Designing a minibinder against ThiS

Our target was ThiS from Bacillaceae, a small sulfur carrier protein of thiamine biosynthesis. The site took in an exposed strand edge leading into its glycine-rich tail, a neighbouring hydrophobic patch and a rim of charged side chains.

The target sequence: MMIQLNGRKITVDNGITTVQKLLEAYQLDNRIVIVEKNKEIIDKSNYTDEQLQENDVVELVHFVGGG

The starting binder, 94 residues long: DNGIVTIELKGDVKAAMQALADVFDKYEDKFERNPNIAVKFFKELMRRFYKKVFRELEKEGEIELPEDYDIDKILKNYEDLKRLMKIIKRYVAQ

The predicted pose of the binder on its target:
């Protein structure tokens, strides 16, 4: 499956079917992030239910503290 | 240009405050449509980093904080979040 992530077209593994699994694949599942999918902010409570589809446009904003 | 925004709170509280205000402004129209998402997000962010930001603002007399620094008492709704962001913007503009 192909999506656009942060302005780059990428191929995601067939097992990466949700926003939660996408975050896990990038090691962001325990980080503070803003997730935008197709110009909509996705609430953290919906990450496990929010499906990824072919050609979805996803943007991830990542927050880091002093370590 | 990936659109990834990284906020770092490494020793410069004012720079961290500016970054928070910048994120709020960048997504303001989406936060207005989804105010509960905005409140949840900034509460989680402030729980991790609130001691630096809130301590500095309180020391400068910009805000009054509850004794336990309970973020749920500080940011109860979107109006509280907007007020906090105005305070932060004013402080960093000095």
């Amino acid at each position: 499956m192909m999506i656009q992530l942060n302005g780059r077209k990428i191929t995601v593994d067939n097992g990466i079917t949700t926003v939660q699994k996408l975050l896990e694949a990038y090691q962001l599942d325990n980080r503070i992030v803003i997730v935008e999918k197709n110009k909509e902010i996705i609430d953290k409570s919906n990450y496990t239910d929010e499906q990824l589809q072919e050609n979805d446009v996803v943007e991830l904003v990542h927050f880091v503290g002093g370590g | 240009d990936n659109g990834i925004v990284t906020i770092e709170l490494k020793g410069d509280v004012k720079a961290a405050m500016q970054a928070l205000a910048d994120v709020f402004d960048k997504y303001e129209d989406k936060f207005e449509r989804n105010p509960n998402i905005a409140v949840k997000f900034f509460k989680e962010l402030m729980r991790r980093f609130y001691k630096k930001v809130f301590r500095e603002l309180e020391k400068e007399g910009e805000i009054e904080l509850p004794e336990d620094y309970d973020i749920d008492k500080i940011l109860k709704n979107y109006e509280d979040l907007k007020r906090l962001m105005k305070i932060i913007k004013r402080y960093v503009a000095q």

All structures and effects here came from a prediction model, and real binding may differ.

At the start, the binder's first strand paired with the target's backbone at H62 and V64. Two binder helices covered the target's I32, I34, I41 and F63 and formed salt bridges around them. Each candidate was built on, and compared with, the best design so far, which we will call the reference.

We began with E8D, in the binder's strand, where the glutamate lay against the target's V64. Computed binding went up, and this became the reference. The aspartate kept both the charge and the contact with V64, so the contacts did not explain the gain.

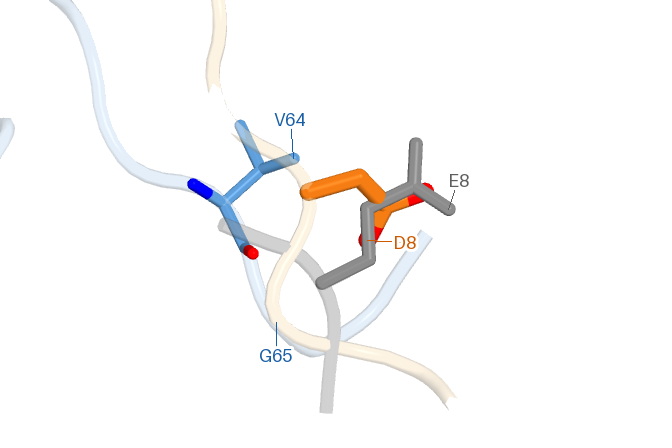
E8D beside the target's V64 and G65, with the old side chain gray, the new one orange and target residues blue. The close-ups each come from a single predicted structure, whose polar contacts are dashed; the discussion ignores those that don't recur across predictions.

The second candidate combined V5M, R33H and F41D. The binder's V5 sat in the paired strand against the target's V61, R33 formed a salt bridge with the target's E40, and F41, in the second helix, covered the target's I32, I34 and F63. The combination was predicted to be damaging. Methionine preserved the strand pairing, but histidine lost the salt bridge, and aspartate gave up the hydrophobic contacts while bringing a negative charge near the target's D43. Either loss could have been responsible.

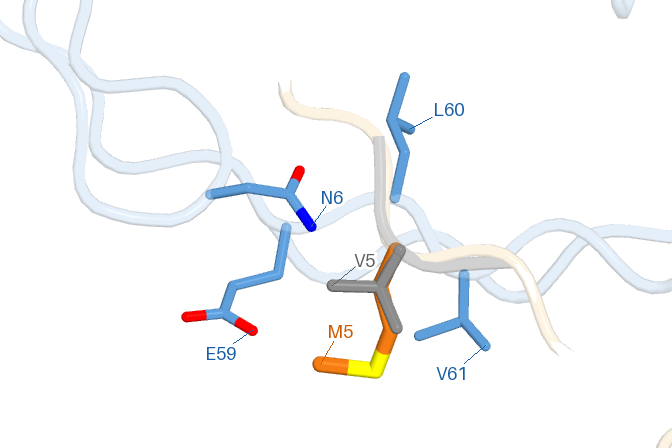
V5M with the target's N6, E59, L60 and V61.

Next came R48M, in the second helix, where arginine rested on the target's I32. It was predicted to be tolerated, with no clear gain, and was not kept. Methionine held on to I32 and also reached the target's V64, G65 and G66. Touching more of the target did not in itself make a better design.

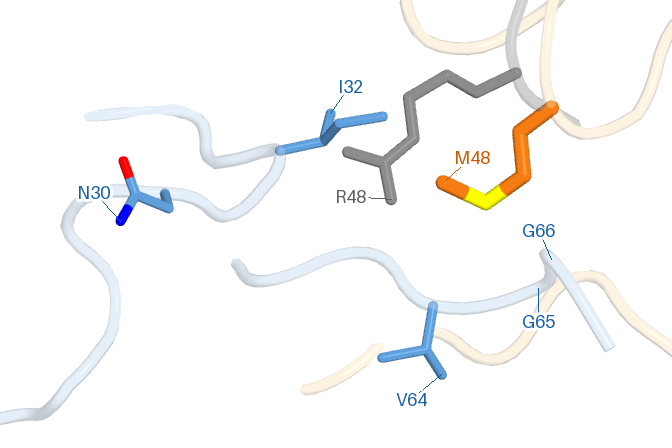
R48M with the target's N30, I32, V64, G65 and G66.

Then we had D1Y, K26R and L45A. The binder's D1 grazed the target's R8, K26 paired with the target's E59, and L45, in the second helix, touched the target's I32 and F63. Together these were expected to reduce affinity. Tyrosine found no lasting partner, arginine kept the salt bridge, and alanine retained only F63. Shrinking the leucine may have loosened the hydrophobic packing, though its effect was not isolated.

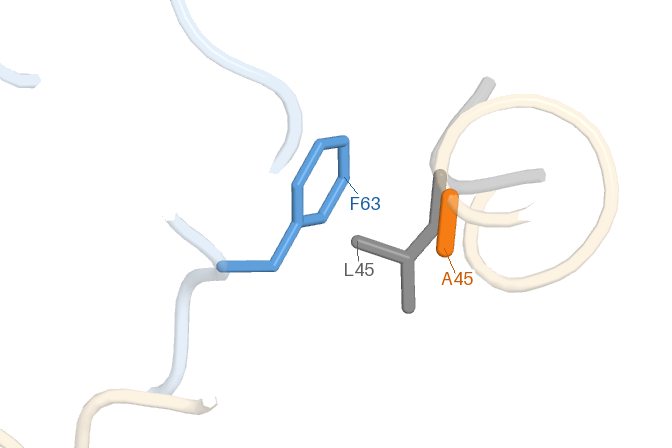
L45A near the target's F63, with the old binder superimposed on the new pose.

K30R changed a lysine in the first helix that lay against the target's E36, K39 and I41 and formed a salt bridge with E36. Computed binding stayed about level, and the reference stood. Arginine preserved the bridge and the I41 contact, although its charge sat near the target's K39. Either long, positive side chain seemed to serve.

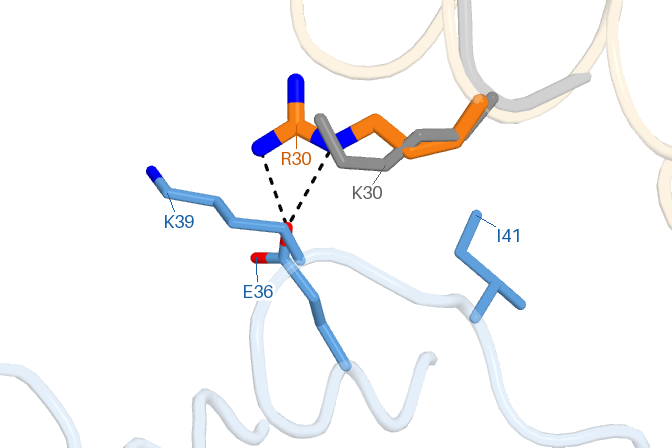
K30R among the target's E36, K39 and I41.

The sixth candidate paired V23D with I37S. The binder's V23, in the first helix, touched the target's F63, while I37, in the second, leaned on the target's D43. Computed binding went down sharply. The model could no longer place the binder reliably, so there were no new contacts to read. A charge against an aromatic patch was a plausible cause, since burying aspartate strips away its water, but the serine may have contributed.

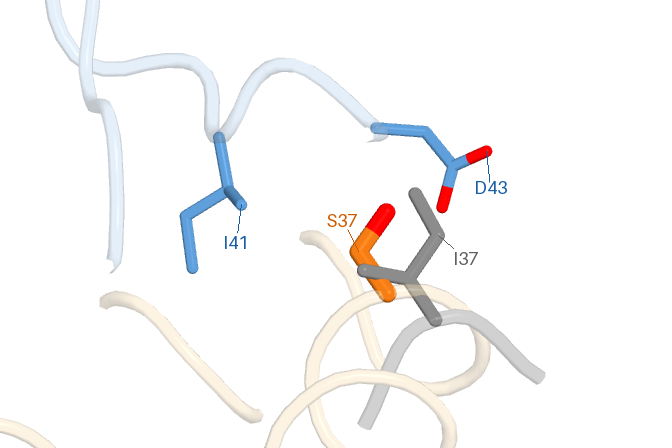
I37S with the target's I41 and D43.

We moved on to K30Y, L45I and F49L. The binder's K30 bridged to the target's E36, L45 met the target's I32 and F63, and F49, further along the second helix, lay on the target's I32 and G65. This set was predicted to be severely damaging, and the binder's position became uncertain. Tyrosine could not supply the positive charge for E36, and two hydrophobic side chains changed shape at once, so the blame could not be assigned.

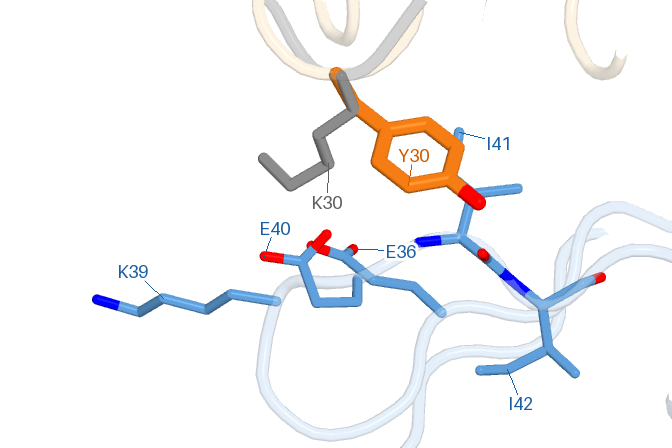
K30Y with the target's E36, K39, E40, I41 and I42, the variant overlaid on the earlier design's pose.

Another candidate carried Y27N, F41Y and L45A. The binder's Y27, in the first helix, touched the target's I34 and I41, while F41 and L45 shared the patch around the target's I32 and F63. A large reduction in affinity was expected, again without a trustworthy arrangement of the two chains. Two side chains had shrunk and another had gained a hydroxyl, which together probably left a poor match for this nonpolar surface.

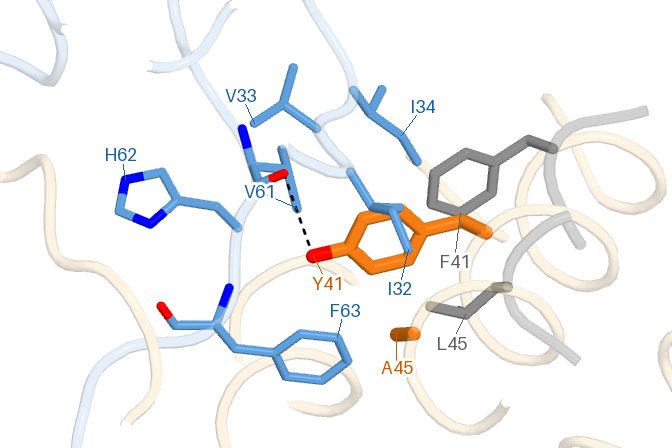
F41Y and L45A with the target's I32, V33, I34, V61, H62 and F63.

V23F was then combined with K30R. The valine touched the target's F63, and the lysine bridged to the target's E36. The pair was predicted to be advantageous, and both substitutions entered the reference. Phenylalanine reached the target's I34 as well as F63, and arginine kept the bridge, although the binder's K26 lost its pairing with the target's E59. Because K30R alone had made little difference on the same reference, the likely source of the gain was the larger ring filling space over the hydrophobic patch.

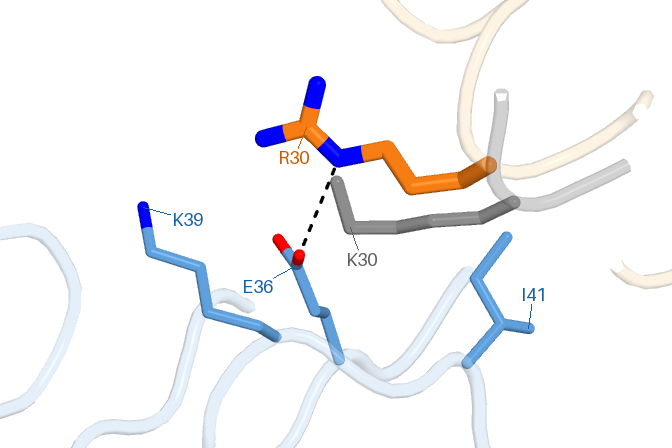
K30R next to the target's E36, K39 and I41.

The tenth candidate introduced D8S and F23Y, where the aspartate met the target's V64 and the phenylalanine covered the target's I34 and F63. Computed binding fell steeply. Serine only brushed V64, whereas tyrosine kept the ring's contacts and added the target's V61. A hydroxyl may have been costly in such nonpolar surroundings, or the acidic residue at position 8 may have mattered; this pair could not tell us which.

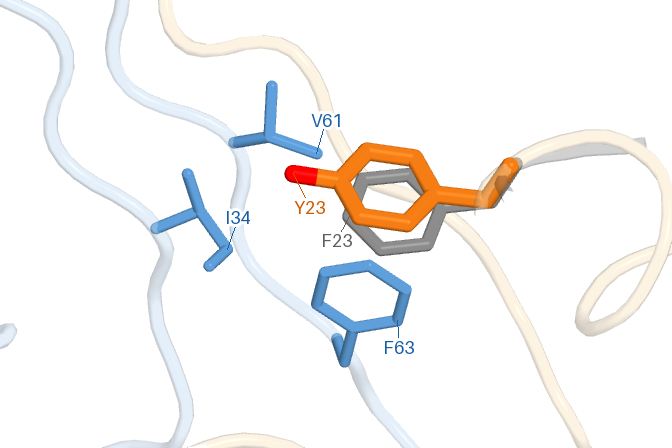
F23Y against the target's I34, V61 and F63.

L45I came next, on its own, at the leucine touching the target's I32 and F63. It was expected to reduce affinity. Isoleucine kept F63 but lost I32. The two side chains are equal in size, but isoleucine branches closer to the backbone and suits a helix less well. With the earlier alanine variants in mind, this suggested that leucine's shape mattered as well as its hydrophobicity.

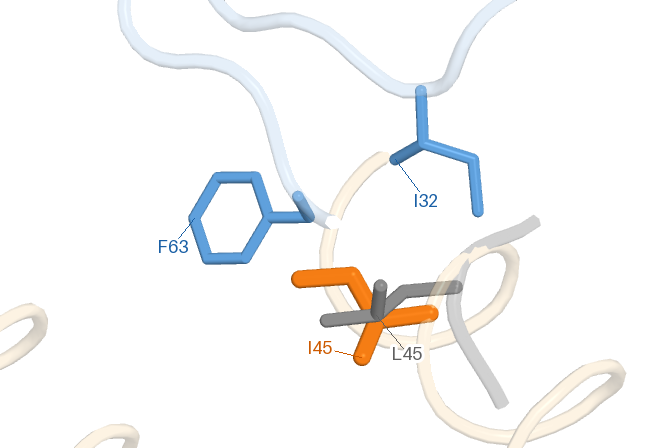
L45I with the target's I32 and F63.

The twelfth candidate brought together N34R, R48M and F49L. The binder's N34, in the loop between the helices, had no stable partner. R48 rested on the target's I32, and F49 spread over the target's I32, V64, G65 and G66. Computed binding went up by a wide margin, and all three were carried forward. The new arginine formed a salt bridge with the target's E40, methionine touched the target's I32 and G65, and leucine just skimmed the target's G65 and G66. The binder's L45 also gave up I32, so that particular contact was evidently dispensable here. The salt bridge was an appealing explanation, since R48M alone had been neutral earlier, but the substitutions may have worked together.

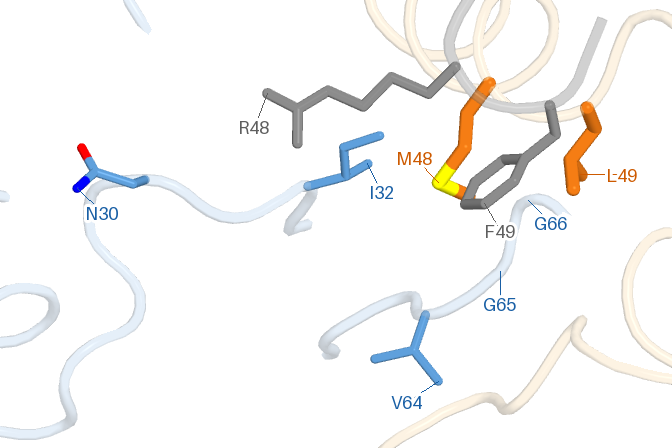
R48M and F49L with the target's N30, I32, V64, G65 and G66.

N36E altered an asparagine in the second helix that had no regular contact with the target. It was predicted to be tolerated, with little change either way, and the reference stayed. Glutamate found no partner either, presumably because it lay too far from the target.

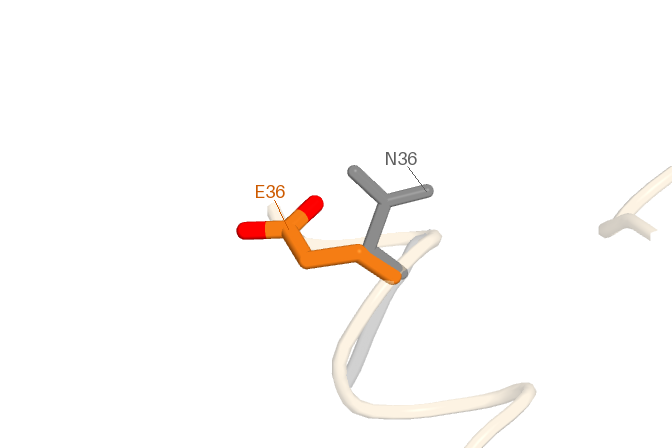
N36E, with no target residue near enough to be drawn.

We then saw L49Q with D68N. The leucine lightly touched the target's G65 and G66, and the aspartate sat in a binder loop without a steady target partner. Computed binding went down. Glutamine made the same faint contacts and asparagine added none, so the contacts offered no explanation.

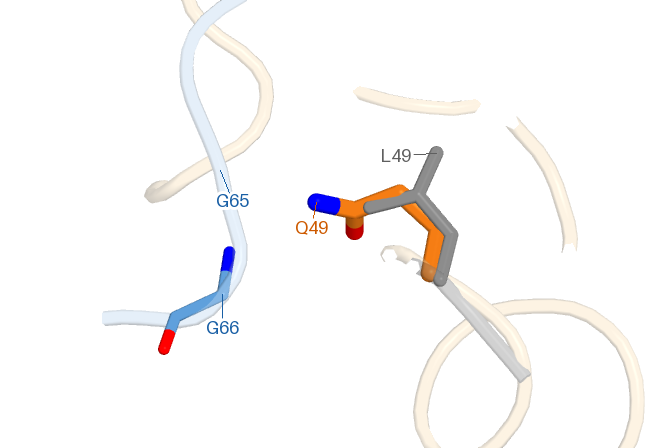
L49Q beside the target's G65 and G66.

Another pairing put L49Q with K10S. The lysine, in the loop after the binder's strand, lay against the target's G65, which the leucine also brushed. This was predicted to be damaging. Serine only grazed the target's V64 and G65, and glutamine made a hydrogen bond to the backbone of G65. That bond apparently did not make up for what the two substitutions took away.

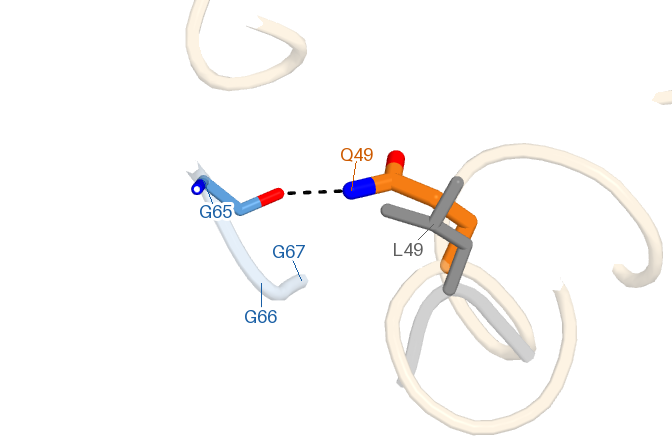
L49Q with the target's G65, G66 and G67.

L49Q was also tested alone, replacing the same leucine at the edge of the target's tail. Affinity was expected to fall, and the reference was retained. Glutamine again skimmed the target's G65 and G66, and this substitution alone could account for the direction of the previous two results. Since the contacts hardly changed, leucine may have mattered for the binder's own hydrophobic packing.

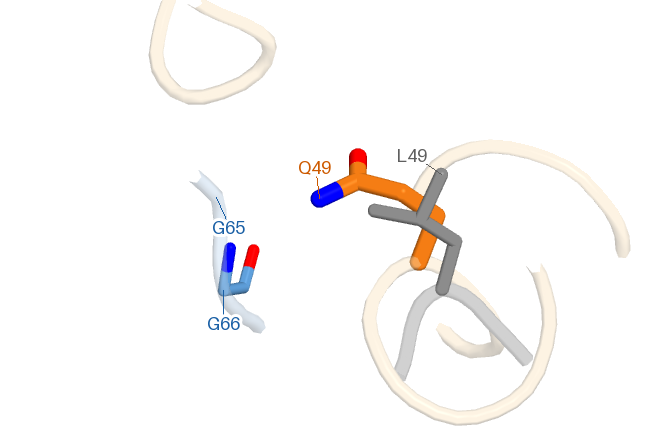
L49Q alone, near the target's G65 and G66.

The best design overall was therefore the twelfth candidate, carrying E8D, V23F, K30R, N34R, R48M and F49L. Its interface was modelled with confidence, and its predicted binding was far better than that of the start.

The final sequence: DNGIVTIDLKGDVKAAMQALADFFDKYEDRFERRPNIAVKFFKELMRMLYKKVFRELEKEGEIELPEDYDIDKILKNYEDLKRLMKIIKRYVAQ

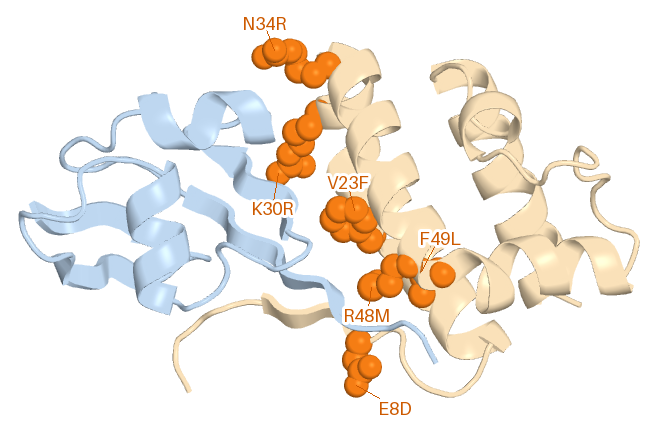
The final complex, with the target pale blue, the binder pale orange and side chains that differ from the start as orange spheres.

So what did this target want? The predictions favored a binder strand paired with the target's H62 and V64, with aspartate preferred over glutamate at binder position 8. Over the target's I32, I34 and F63, they favored nonpolar side chains: phenylalanine at binder positions 23 and 41, and leucine at 45. Near the tail, position 48 accepted arginine or methionine, and 49 did better with leucine than glutamine. At the rim, the favored design matched charges, with binder R30 facing target E36, binder R34 facing target E40, binder K40 facing target D43 and binder E44 facing target K44, though these last two bridges were never varied.

The predictions argued against alanine or isoleucine at binder position 45, and against charges or hydroxyls at 23 and 41, although most of that evidence came from combined substitutions. They also gave no reason to pursue extra contacts for their own sake: the side chain's shape and chemistry had to suit its surroundings.